# Variants of a minibinder against a Clostridiaceae dUTPase

The starting design is a 63-residue helical minibinder that rests its second and third helices against a dUTPase from Clostridiaceae.

Target sequence: MNLKKLFELQENLDEHITKNHSLQGKSLLSEKILALQVELAELANETRCFKYWSIKSPSNKLTILEEYVDCLHFILTLGLEQNFKDLTLQPKNLNYSLTEQILNLYIDINDFMICSSKDHYITLFEDFLDLGINLGFSEKDVEKAYLKKNNINHDRQNNGY

Starting design: VDPHRFTEASVRRRARELGASDESLAPLLRLLVGIERGGPLQQRMAANKIARVFRRVAREAAQ

Modelled complex:
Amino acid sequence: MNLKKLFELQENLDEHITKNHSLQGKSLLSEKILALQVELAELANETRCFKYWSIKSPSNKLTILEEYVDCLHFILTLGLEQNFKDLTLQPKNLNYSLTEQILNLYIDINDFMICSSKDHYITLFEDFLDLGINLGFSEKDVEKAYLKKNNINHDRQNNGY
Amino acid sequence: VDPHRFTEASVRRRARELGASDESLAPLLRLLVGIERGGPLQQRMAANKIARVFRRVAREAAQ
Repeated sequence: MNLKKLFELQENLDEHITKNHSLQGKSLLSEKILALQVELAELANETRCFKYWSIKSPSNKLTILEEYVDCLHFILTLGLEQNFKDLTLQPKNLNYSLTEQILNLYIDINDFMICSSKDHYITLFEDFLDLGINLGFSEKDVEKAYLKKNNINHDRQNNGY
Repeated sequence: VDPHRFTEASVRRRARELGASDESLAPLLRLLVGIERGGPLQQRMAANKIARVFRRVAREAAQ
């Protein structure tokens, strides 16, 4: 996965948002953390991994990928908030259930909130990429979906004159 | 990874052996809370995260 490209795309979007909403000089760490927690819950809902009482199938793969990319958006902007963008990540298939991986990601988000170190950020991001492997997404699928979503987000900002 | 191998003493000792910065030590000690206070699942996940941090620190020290 080309992390440098993803961070550059996210940085351009963040600059547009900052300008359009007069956010220069403001820290948005808390807002971005809460937004990530909400998007992670939406991802969990589409997988239906925790719904032991239901026989309903998960959403289709494209729907799940869209929610995954919404989470990726906030992970990238959190890294830019702390200037953590020169990274090498080594994701793995760790054979955890989706429920276990998503619960662990909430712990990683809280650890990063309490101690916003580069090591906690890398742990969060690697664990998130591990989830993507378990969901069956290739790096190319994720990059393509992120770019599509990034373009939509730019269009929304441009239409807000 | 066996969670019981990680104590505050063993984590600090390993960090010193690797020349880890204070910036790397703080997150390691925070992850250790999952070993000390968590149930079995959280202990295994915390141990895995601590091991990944040490592998990265070791890799960076070798460069």

The binder's helix 2 lies by the target's Asp111, Ile114, Asp119 and His120, while helix 3 crosses a largely acidic surface from Tyr96 to Glu126. Residues named here with numbers above 63 are the target's, and the rest are the binder's. All structures and binding effects are computed rather than measured, and they may be mistaken. Each trial is compared with the current lead, initially the starting design.

## Trial 1: arginine in place of Glu23

Glu23, on helix 2, only grazes the target's Ser117 and Asp119. With arginine there, the predicted effect is strongly negative, and the binder cannot be placed reliably. Such light contacts do not explain so large a loss.

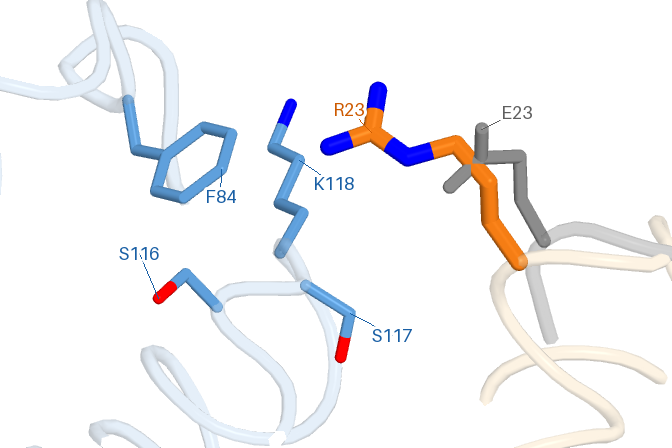
Arginine (orange) in place of Glu23 (gray), overlaid on the earlier pose, with target Ser116, Ser117 and Lys118 in blue. In every panel, a dashed line is a polar contact in that particular model; the text goes by what most predictions agree on, which may be fewer bonds.

## Trial 2: leucine in place of Met45

Met45, on helix 3, rests against the target's Tyr96, Glu100 and Asn104. Leucine is computed to be unfavorable and yields no dependable pose. In this background, its branched side chain may fit less easily than flexible methionine.

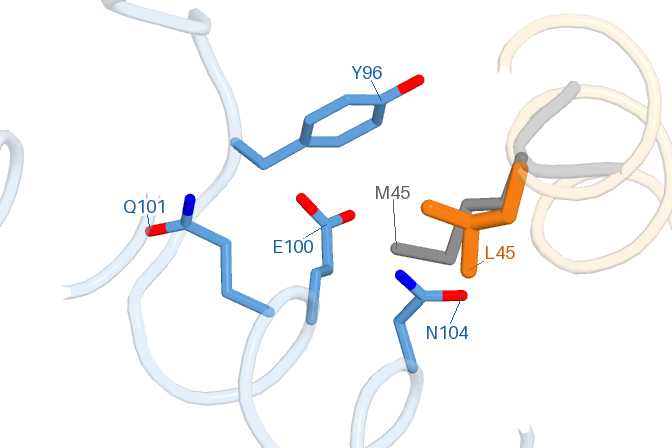
Leucine in place of Met45, with target Tyr96, Glu100 and Asn104.

## Trial 3: glutamine in place of Met45, tyrosine in place of Arg52

Met45 lies against the target's Tyr96, Glu100 and Asn104. Arg52, two turns along, forms salt bridges with Glu126, Asp127 and Asp130 and a hydrogen bond to the Gln90 backbone. The pair has a large negative predicted effect, with no clear binding mode. Lost charge pairing and a more polar residue at 45 could both contribute.

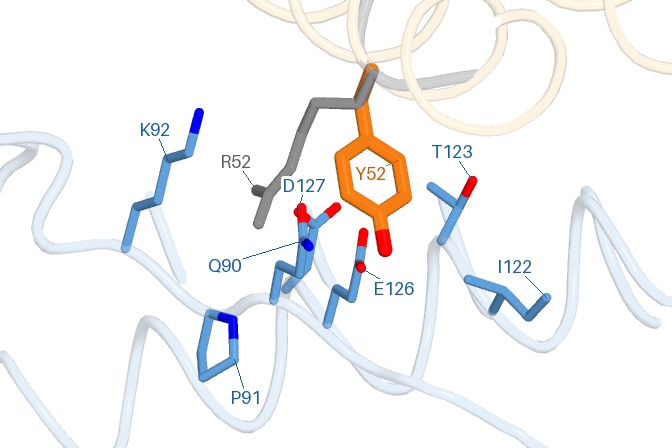
Tyrosine in place of Arg52, overlaid on the earlier pose, with target Gln90, Glu126 and Asp127.

## Trial 4: phenylalanine in place of Met45, glutamate in place of Arg56

Met45 occupies the patch by the target's Tyr96, while Arg56 pairs with Asp119 and leans on Ile122. Together the mutations are computed to be highly unfavorable, and the pose is uncertain. Glutamate is plausibly repelled by Asp119, though the two effects are not separated.

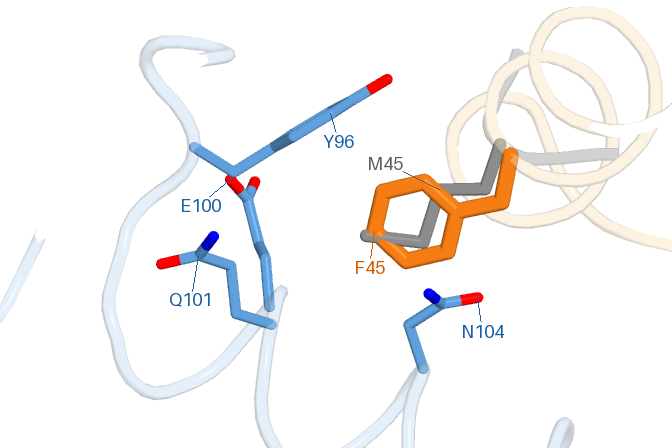
Phenylalanine in place of Met45, overlaid on the earlier pose, with target Tyr96, Glu100 and Asn104.

## Trial 5: valine in place of Gln42, phenylalanine in place of Met45

Gln42 sits against the target's Ile107, one turn from Met45 and its contacts with Tyr96, Glu100 and Asn104. The predicted effect is strongly positive, and both mutations enter the current lead.

Phe45 keeps methionine's partners and also reaches Leu103 and Ile107, while Val42 only brushes Ile107. The binder's Arg44 gains contact with Tyr96 and a salt bridge to Glu100, and Arg30 loses its packing against Asp111. Fuller coverage of the nonpolar patch may explain the gain, but neither mutation can be credited alone. The result also points toward glutamate as the liability in trial 4.

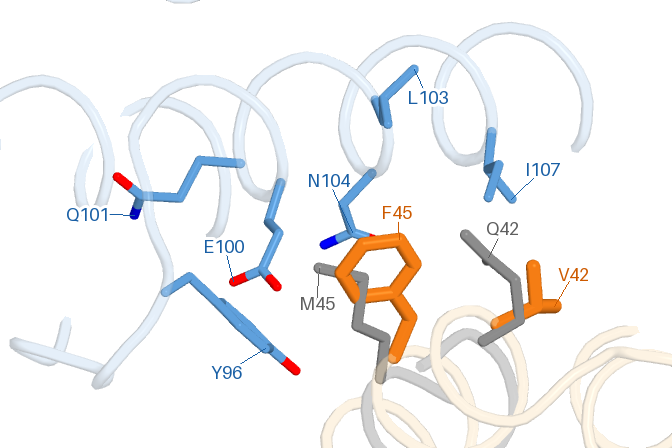
Valine in place of Gln42 and phenylalanine in place of Met45, with target Tyr96, Leu103 and Ile107.

## Trial 6: proline in place of Arg52

Arg52 engages the target's Glu126, Asp127, Asp130 and Gln90 backbone. Proline is computed to be very unfavorable, leaving no reliable pose. It removes the positive charge and lacks the backbone hydrogen bond donor a helix uses, so it may also distort helix 3.

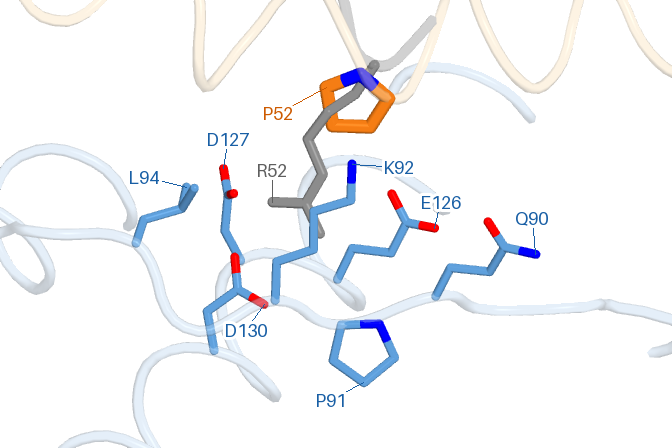
Proline in place of Arg52, overlaid on the earlier pose, with target Glu126, Asp127 and Asp130.

## Trial 7: glutamate in place of Arg55

Arg55, on helix 3, lies close to the target's Lys92, which shares its charge. The reversal has a positive predicted effect and joins the current lead. Glu55 forms a salt bridge with Lys92, so the likely gain comes from exchanging repulsion for attraction.

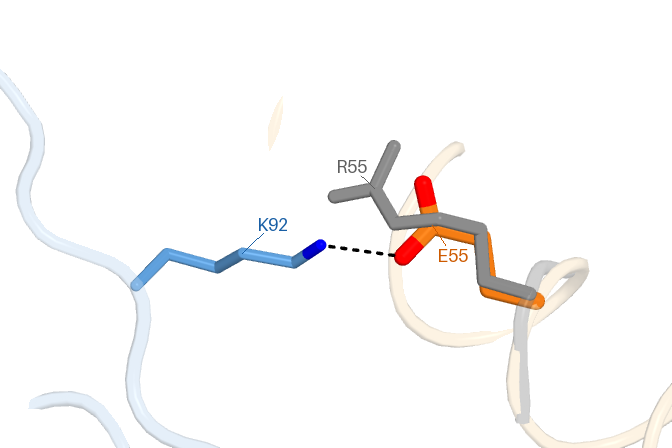
Glutamate in place of Arg55, with target Lys92.

## Trial 8: tyrosine in place of Arg44, valine in place of Phe45

Arg44 touches the target's Tyr96 and pairs with Glu100. Phe45 contacts both, along with Leu103, Asn104 and Ile107. The predicted effect is sharply negative, and no trustworthy pose emerges. Tyrosine cannot keep the salt bridge, and valine is probably too short for the patch; either could be responsible.

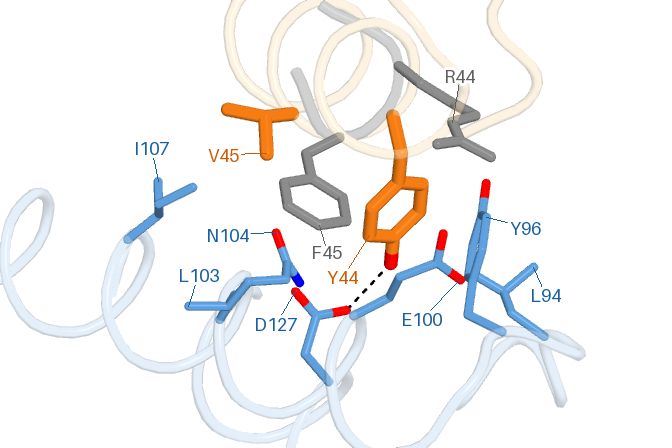
Tyrosine in place of Arg44 and valine in place of Phe45, with target Tyr96, Glu100 and Ile107.

## Trial 9: threonine in place of Phe45, histidine in place of Arg56

Phe45 spans the target from Tyr96 to Ile107. In the current lead, Arg56 pairs with Asp119 and Glu126, hydrogen-bonds to the Asp119 backbone and touches Ile122. This combination is computed to be strongly unfavorable, with its placement unresolved. Threonine offers little nonpolar surface and histidine is mostly neutral, so both sites may suffer.

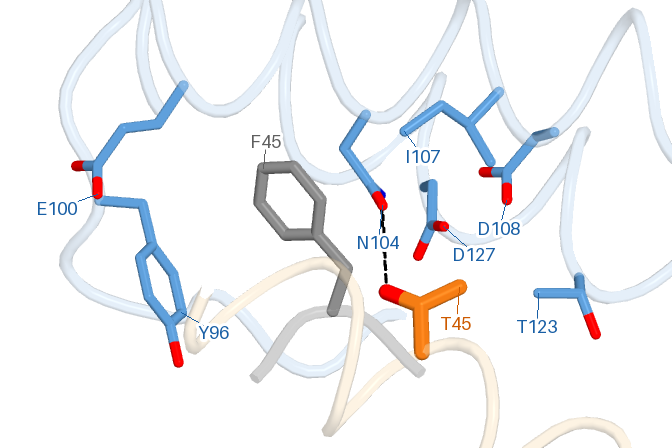
Threonine in place of Phe45, with target Tyr96, Asn104 and Ile107.

## Trial 10: leucine in place of Phe45

Phe45 contacts the target's Tyr96, Glu100, Leu103, Asn104 and Ile107. The predicted effect of leucine is roughly neutral, and the current lead keeps phenylalanine.

Leu45 reaches only Tyr96 and Asn104. The binder's Arg44 loses Tyr96 and Glu100, and Asn48 loses a hydrogen bond to Tyr96. In possible compensation, Arg52 gains a hydrogen bond to the Thr123 backbone and Val53 meets Asp119. Leucine trails methionine in trial 2, so its fit may depend on other residues such as Val42, and an aromatic ring appears dispensable here.

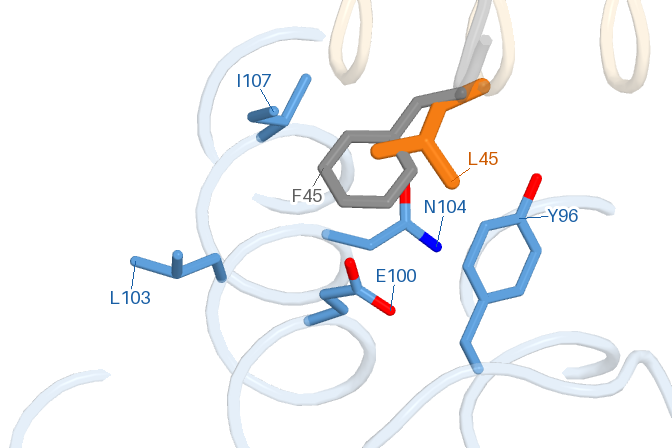
Leucine in place of Phe45, with target Tyr96, Leu103 and Asn104.

## Trial 11: threonine in place of Glu23, asparagine in place of Lys49

Glu23 skims the target's Ser117 and Asp119. Lys49, midway along helix 3, pairs with Asp108, hydrogen-bonds to Asn104 and touches Thr123. A large negative effect is predicted. Thr23 makes only faint contact with Asp119, and Asn49 has just a hydrogen bond to Asp108. Losing lysine's charge and reach is a likely cause, although trial 1 shows that position 23 is sensitive too.

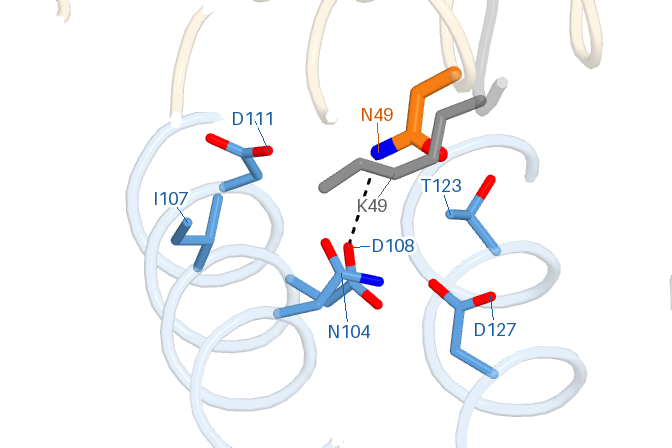
Asparagine in place of Lys49, with target Asn104, Asp108 and Thr123.

## Trial 12: serine in place of Phe45, tryptophan in place of Glu55

Phe45 covers the target's nonpolar patch, and Glu55 pairs with Lys92. The variant is computed to be far less favorable and has no convincing pose. Small, polar serine probably leaves the patch uncovered, while tryptophan gives up the salt bridge and adds bulk.

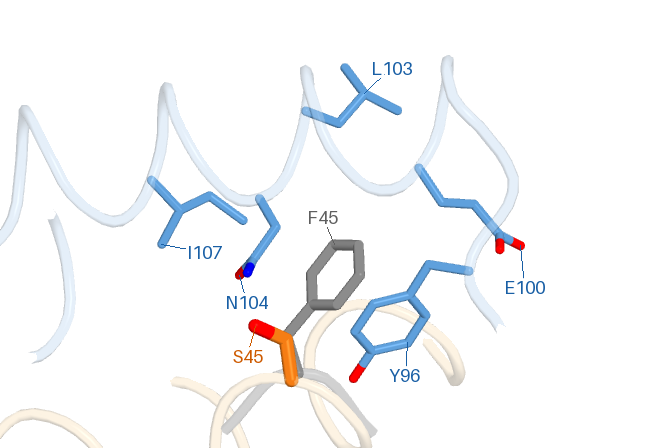
Serine in place of Phe45, overlaid on the earlier pose, with target Tyr96, Leu103 and Ile107.

## Trial 13: arginine in place of Phe45, tyrosine in place of Asn48

Phe45 lies between the target's Tyr96 and Ile107, while Asn48 touches Leu94 and hydrogen-bonds to Tyr96. For this pair, the predicted effect is strongly negative.

Arg45 forms salt bridges with Asp108 and Asp127 and contacts Asn104 and Ile107, and Tyr48 retains only Leu94. The binder's Pro27, Arg30 and Leu41 gain contacts, but positions 44 and 45 both lose Tyr96 and Glu100, and Leu41 also leaves Glu100. New salt bridges apparently cannot make up for releasing that end of the site.

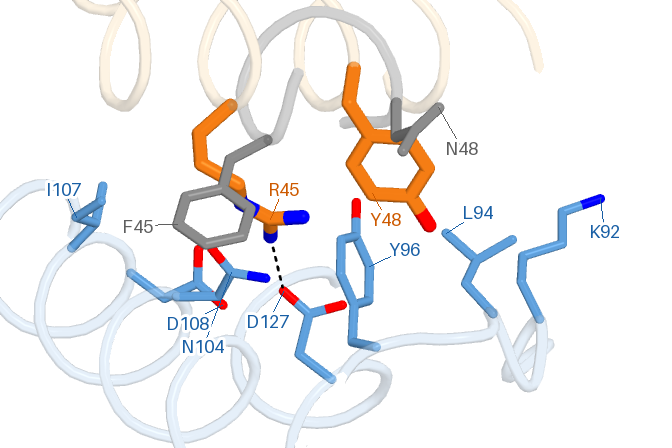
Arginine in place of Phe45 and tyrosine in place of Asn48, with target Leu94, Tyr96, Asp108 and Asp127.

## Trial 14: glycine in place of Arg52, leucine in place of Arg59

Arg52 now rests on the target's Lys92 and pairs with Asp127 and Asp130, and Arg59 hydrogen-bonds to Gln90. Replacing both is computed to be highly unfavorable, and the binder's position becomes uncertain. Neither new side chain can make those polar contacts, and glycine may loosen the helix.

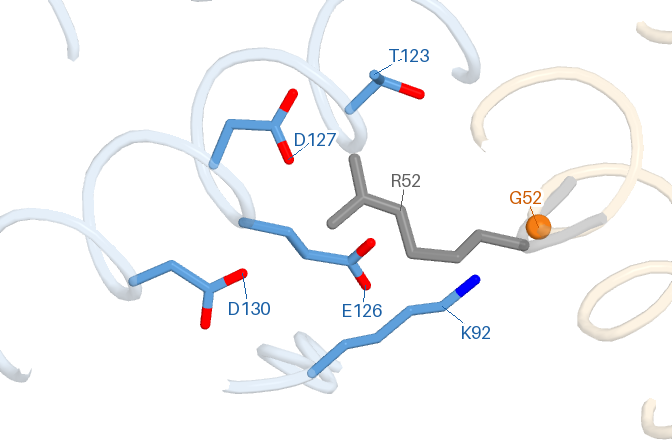
Glycine in place of Arg52, with target Lys92, Asp127 and Asp130.

## Trial 15: isoleucine in place of Arg56

Arg56 bridges the target's Asp119 and Glu126 while lying against Ile122. Isoleucine alone has a strongly negative predicted effect, with no reliable pose. Nonpolar bulk near Ile122 seems a poor substitute for a long, charged side chain.

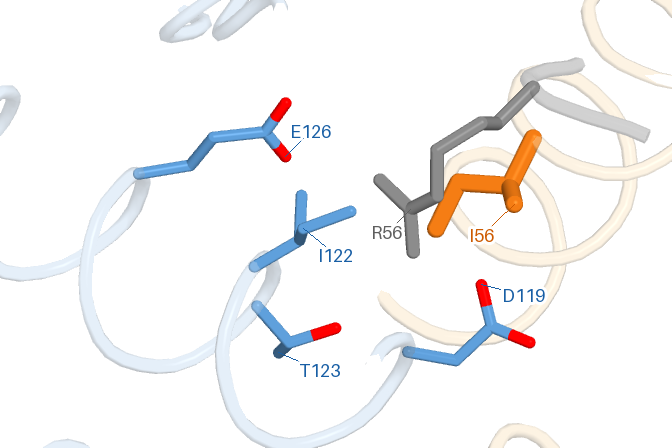
Isoleucine in place of Arg56, overlaid on the earlier pose, with target Asp119, Ile122 and Glu126.

## Trial 16: lysine in place of Glu23, tyrosine in place of Leu41

Glu23 is just within reach of the target's Ser117 and Asp119, and Leu41 rests on Glu100. The mutations are computed to be unfavorable. Lys23 remains peripheral, and Tyr41 only grazes Leu103. Phe45 loses Leu103 and Ile107, Arg52 trades Asp130 for the Thr123 backbone, and Val53 meets Asp119. The larger tyrosine may shift helix 3, though the charge reversal could also matter.

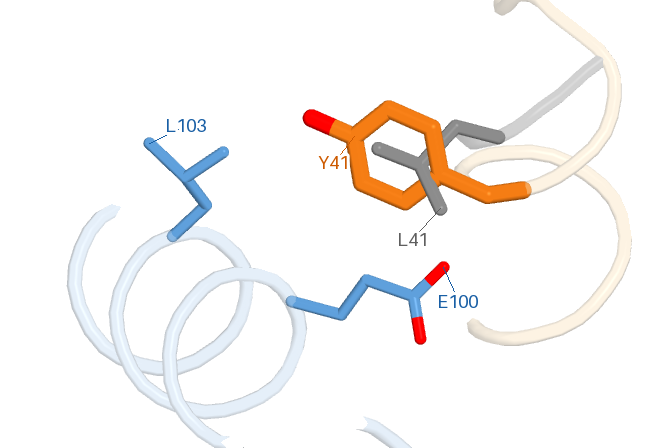
Tyrosine in place of Leu41, with target Glu100 and Leu103.

## Trial 17: tyrosine in place of Leu41, threonine in place of Arg52

Leu41 contacts the target's Glu100, and Arg52 contacts Lys92, Asp127 and Asp130. Here the predicted effect is very negative, and the pose is unresolved. The drop exceeds that in trial 16, which shares Tyr41, suggesting that the salt bridges of Arg52 are costly to lose.

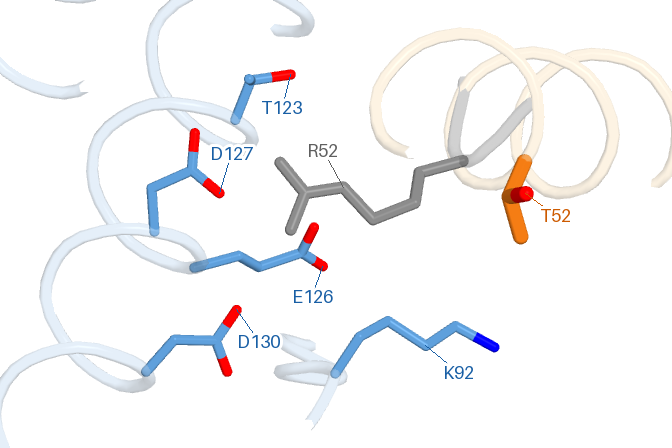
Threonine in place of Arg52, overlaid on the earlier pose, with target Lys92, Asp127 and Asp130.

## Trial 18: threonine in place of Arg44, tyrosine in place of Lys49

Arg44 pairs with the target's Glu100 and touches Tyr96, while Lys49 engages Asp108, Asn104 and Thr123. The result is computed to be strongly unfavorable, without a credible pose. Removing both positive charges probably weakens the match to this acidic surface.

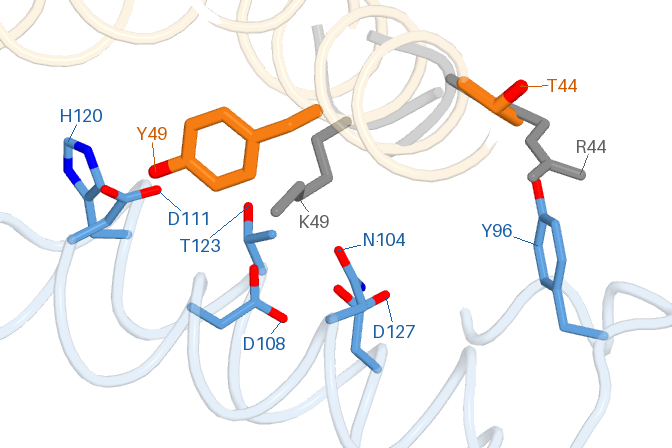
Threonine in place of Arg44 and tyrosine in place of Lys49, with target Tyr96, Asn104 and Asp108.

## Trial 19: alanine in place of Pro27, histidine in place of Glu55

Pro27, within helix 2, lies against the target's Ser117, Asp119 and His120, and Glu55 pairs with Lys92. The predicted effect is strongly positive, and both mutations pass into the current lead.

Ala27 touches only His120, and His55 gives up the salt bridge and merely brushes Gln90. Glu23 now settles against Ser117 and hydrogen-bonds to the Lys118 backbone. Arg52 gains the Thr123 backbone but loses Asp130, and Asn48 loses its bond to Tyr96. Removing proline may let helix 2 form and sit more regularly, but neither mutation is tested alone.

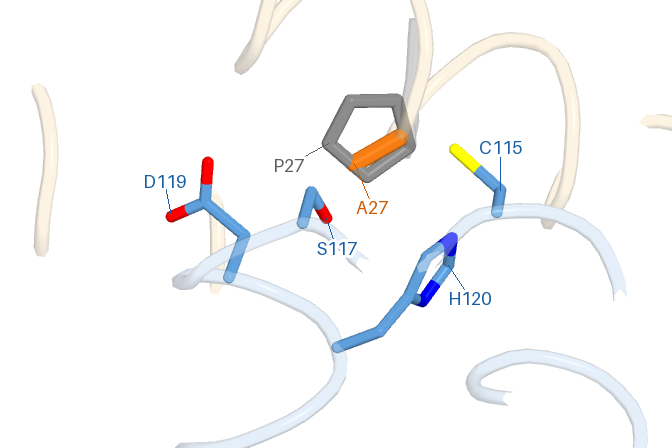
Alanine in place of Pro27, with target Ser117, Asp119 and His120.

## The design with Ala27, Val42, Phe45 and His55

The variant from trial 19 is the best overall. It is computed to be far more favorable than the start, and its interface is modelled with confidence.

Final design: VDPHRFTEASVRRRARELGASDESLAALLRLLVGIERGGPLVQRFAANKIARVFHRVAREAAQ

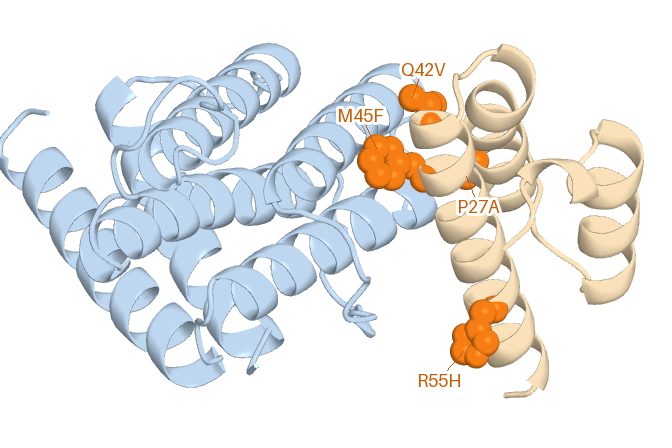
The final complex, with the target pale blue, the binder pale orange and side chains that differ from the start as orange spheres.

## What this target wants from a binder

The predictions favor long, positively charged side chains along helix 3: Arg44 facing the target's Glu100, Lys49 facing Asp108, Arg52 facing Glu126 and Asp127, and Arg56 facing Asp119 and Glu126. Every variant replacing one of these fares far worse, though only positions 52 and 56 are tested singly. Position 55, near the target's Lys92, is the exception: glutamate is preferred to arginine, and histidine in the best design suggests that a salt bridge there is optional.

At position 45, they favor a sizeable hydrophobic residue against the target's Tyr96 and Asn104, with phenylalanine and leucine comparable alongside Val42. On helix 2, the favored arrangement has Ala27 and Leu31 against His120, Arg30 paired with Asp111, Ser24 bonded to Asp119, and Glu23 beside Ser117.

The predictions argue against a positive charge at 23 and proline at 52. They also disfavor tyrosine at 41 and small, polar or charged residues at 45, although that evidence comes entirely from paired mutations.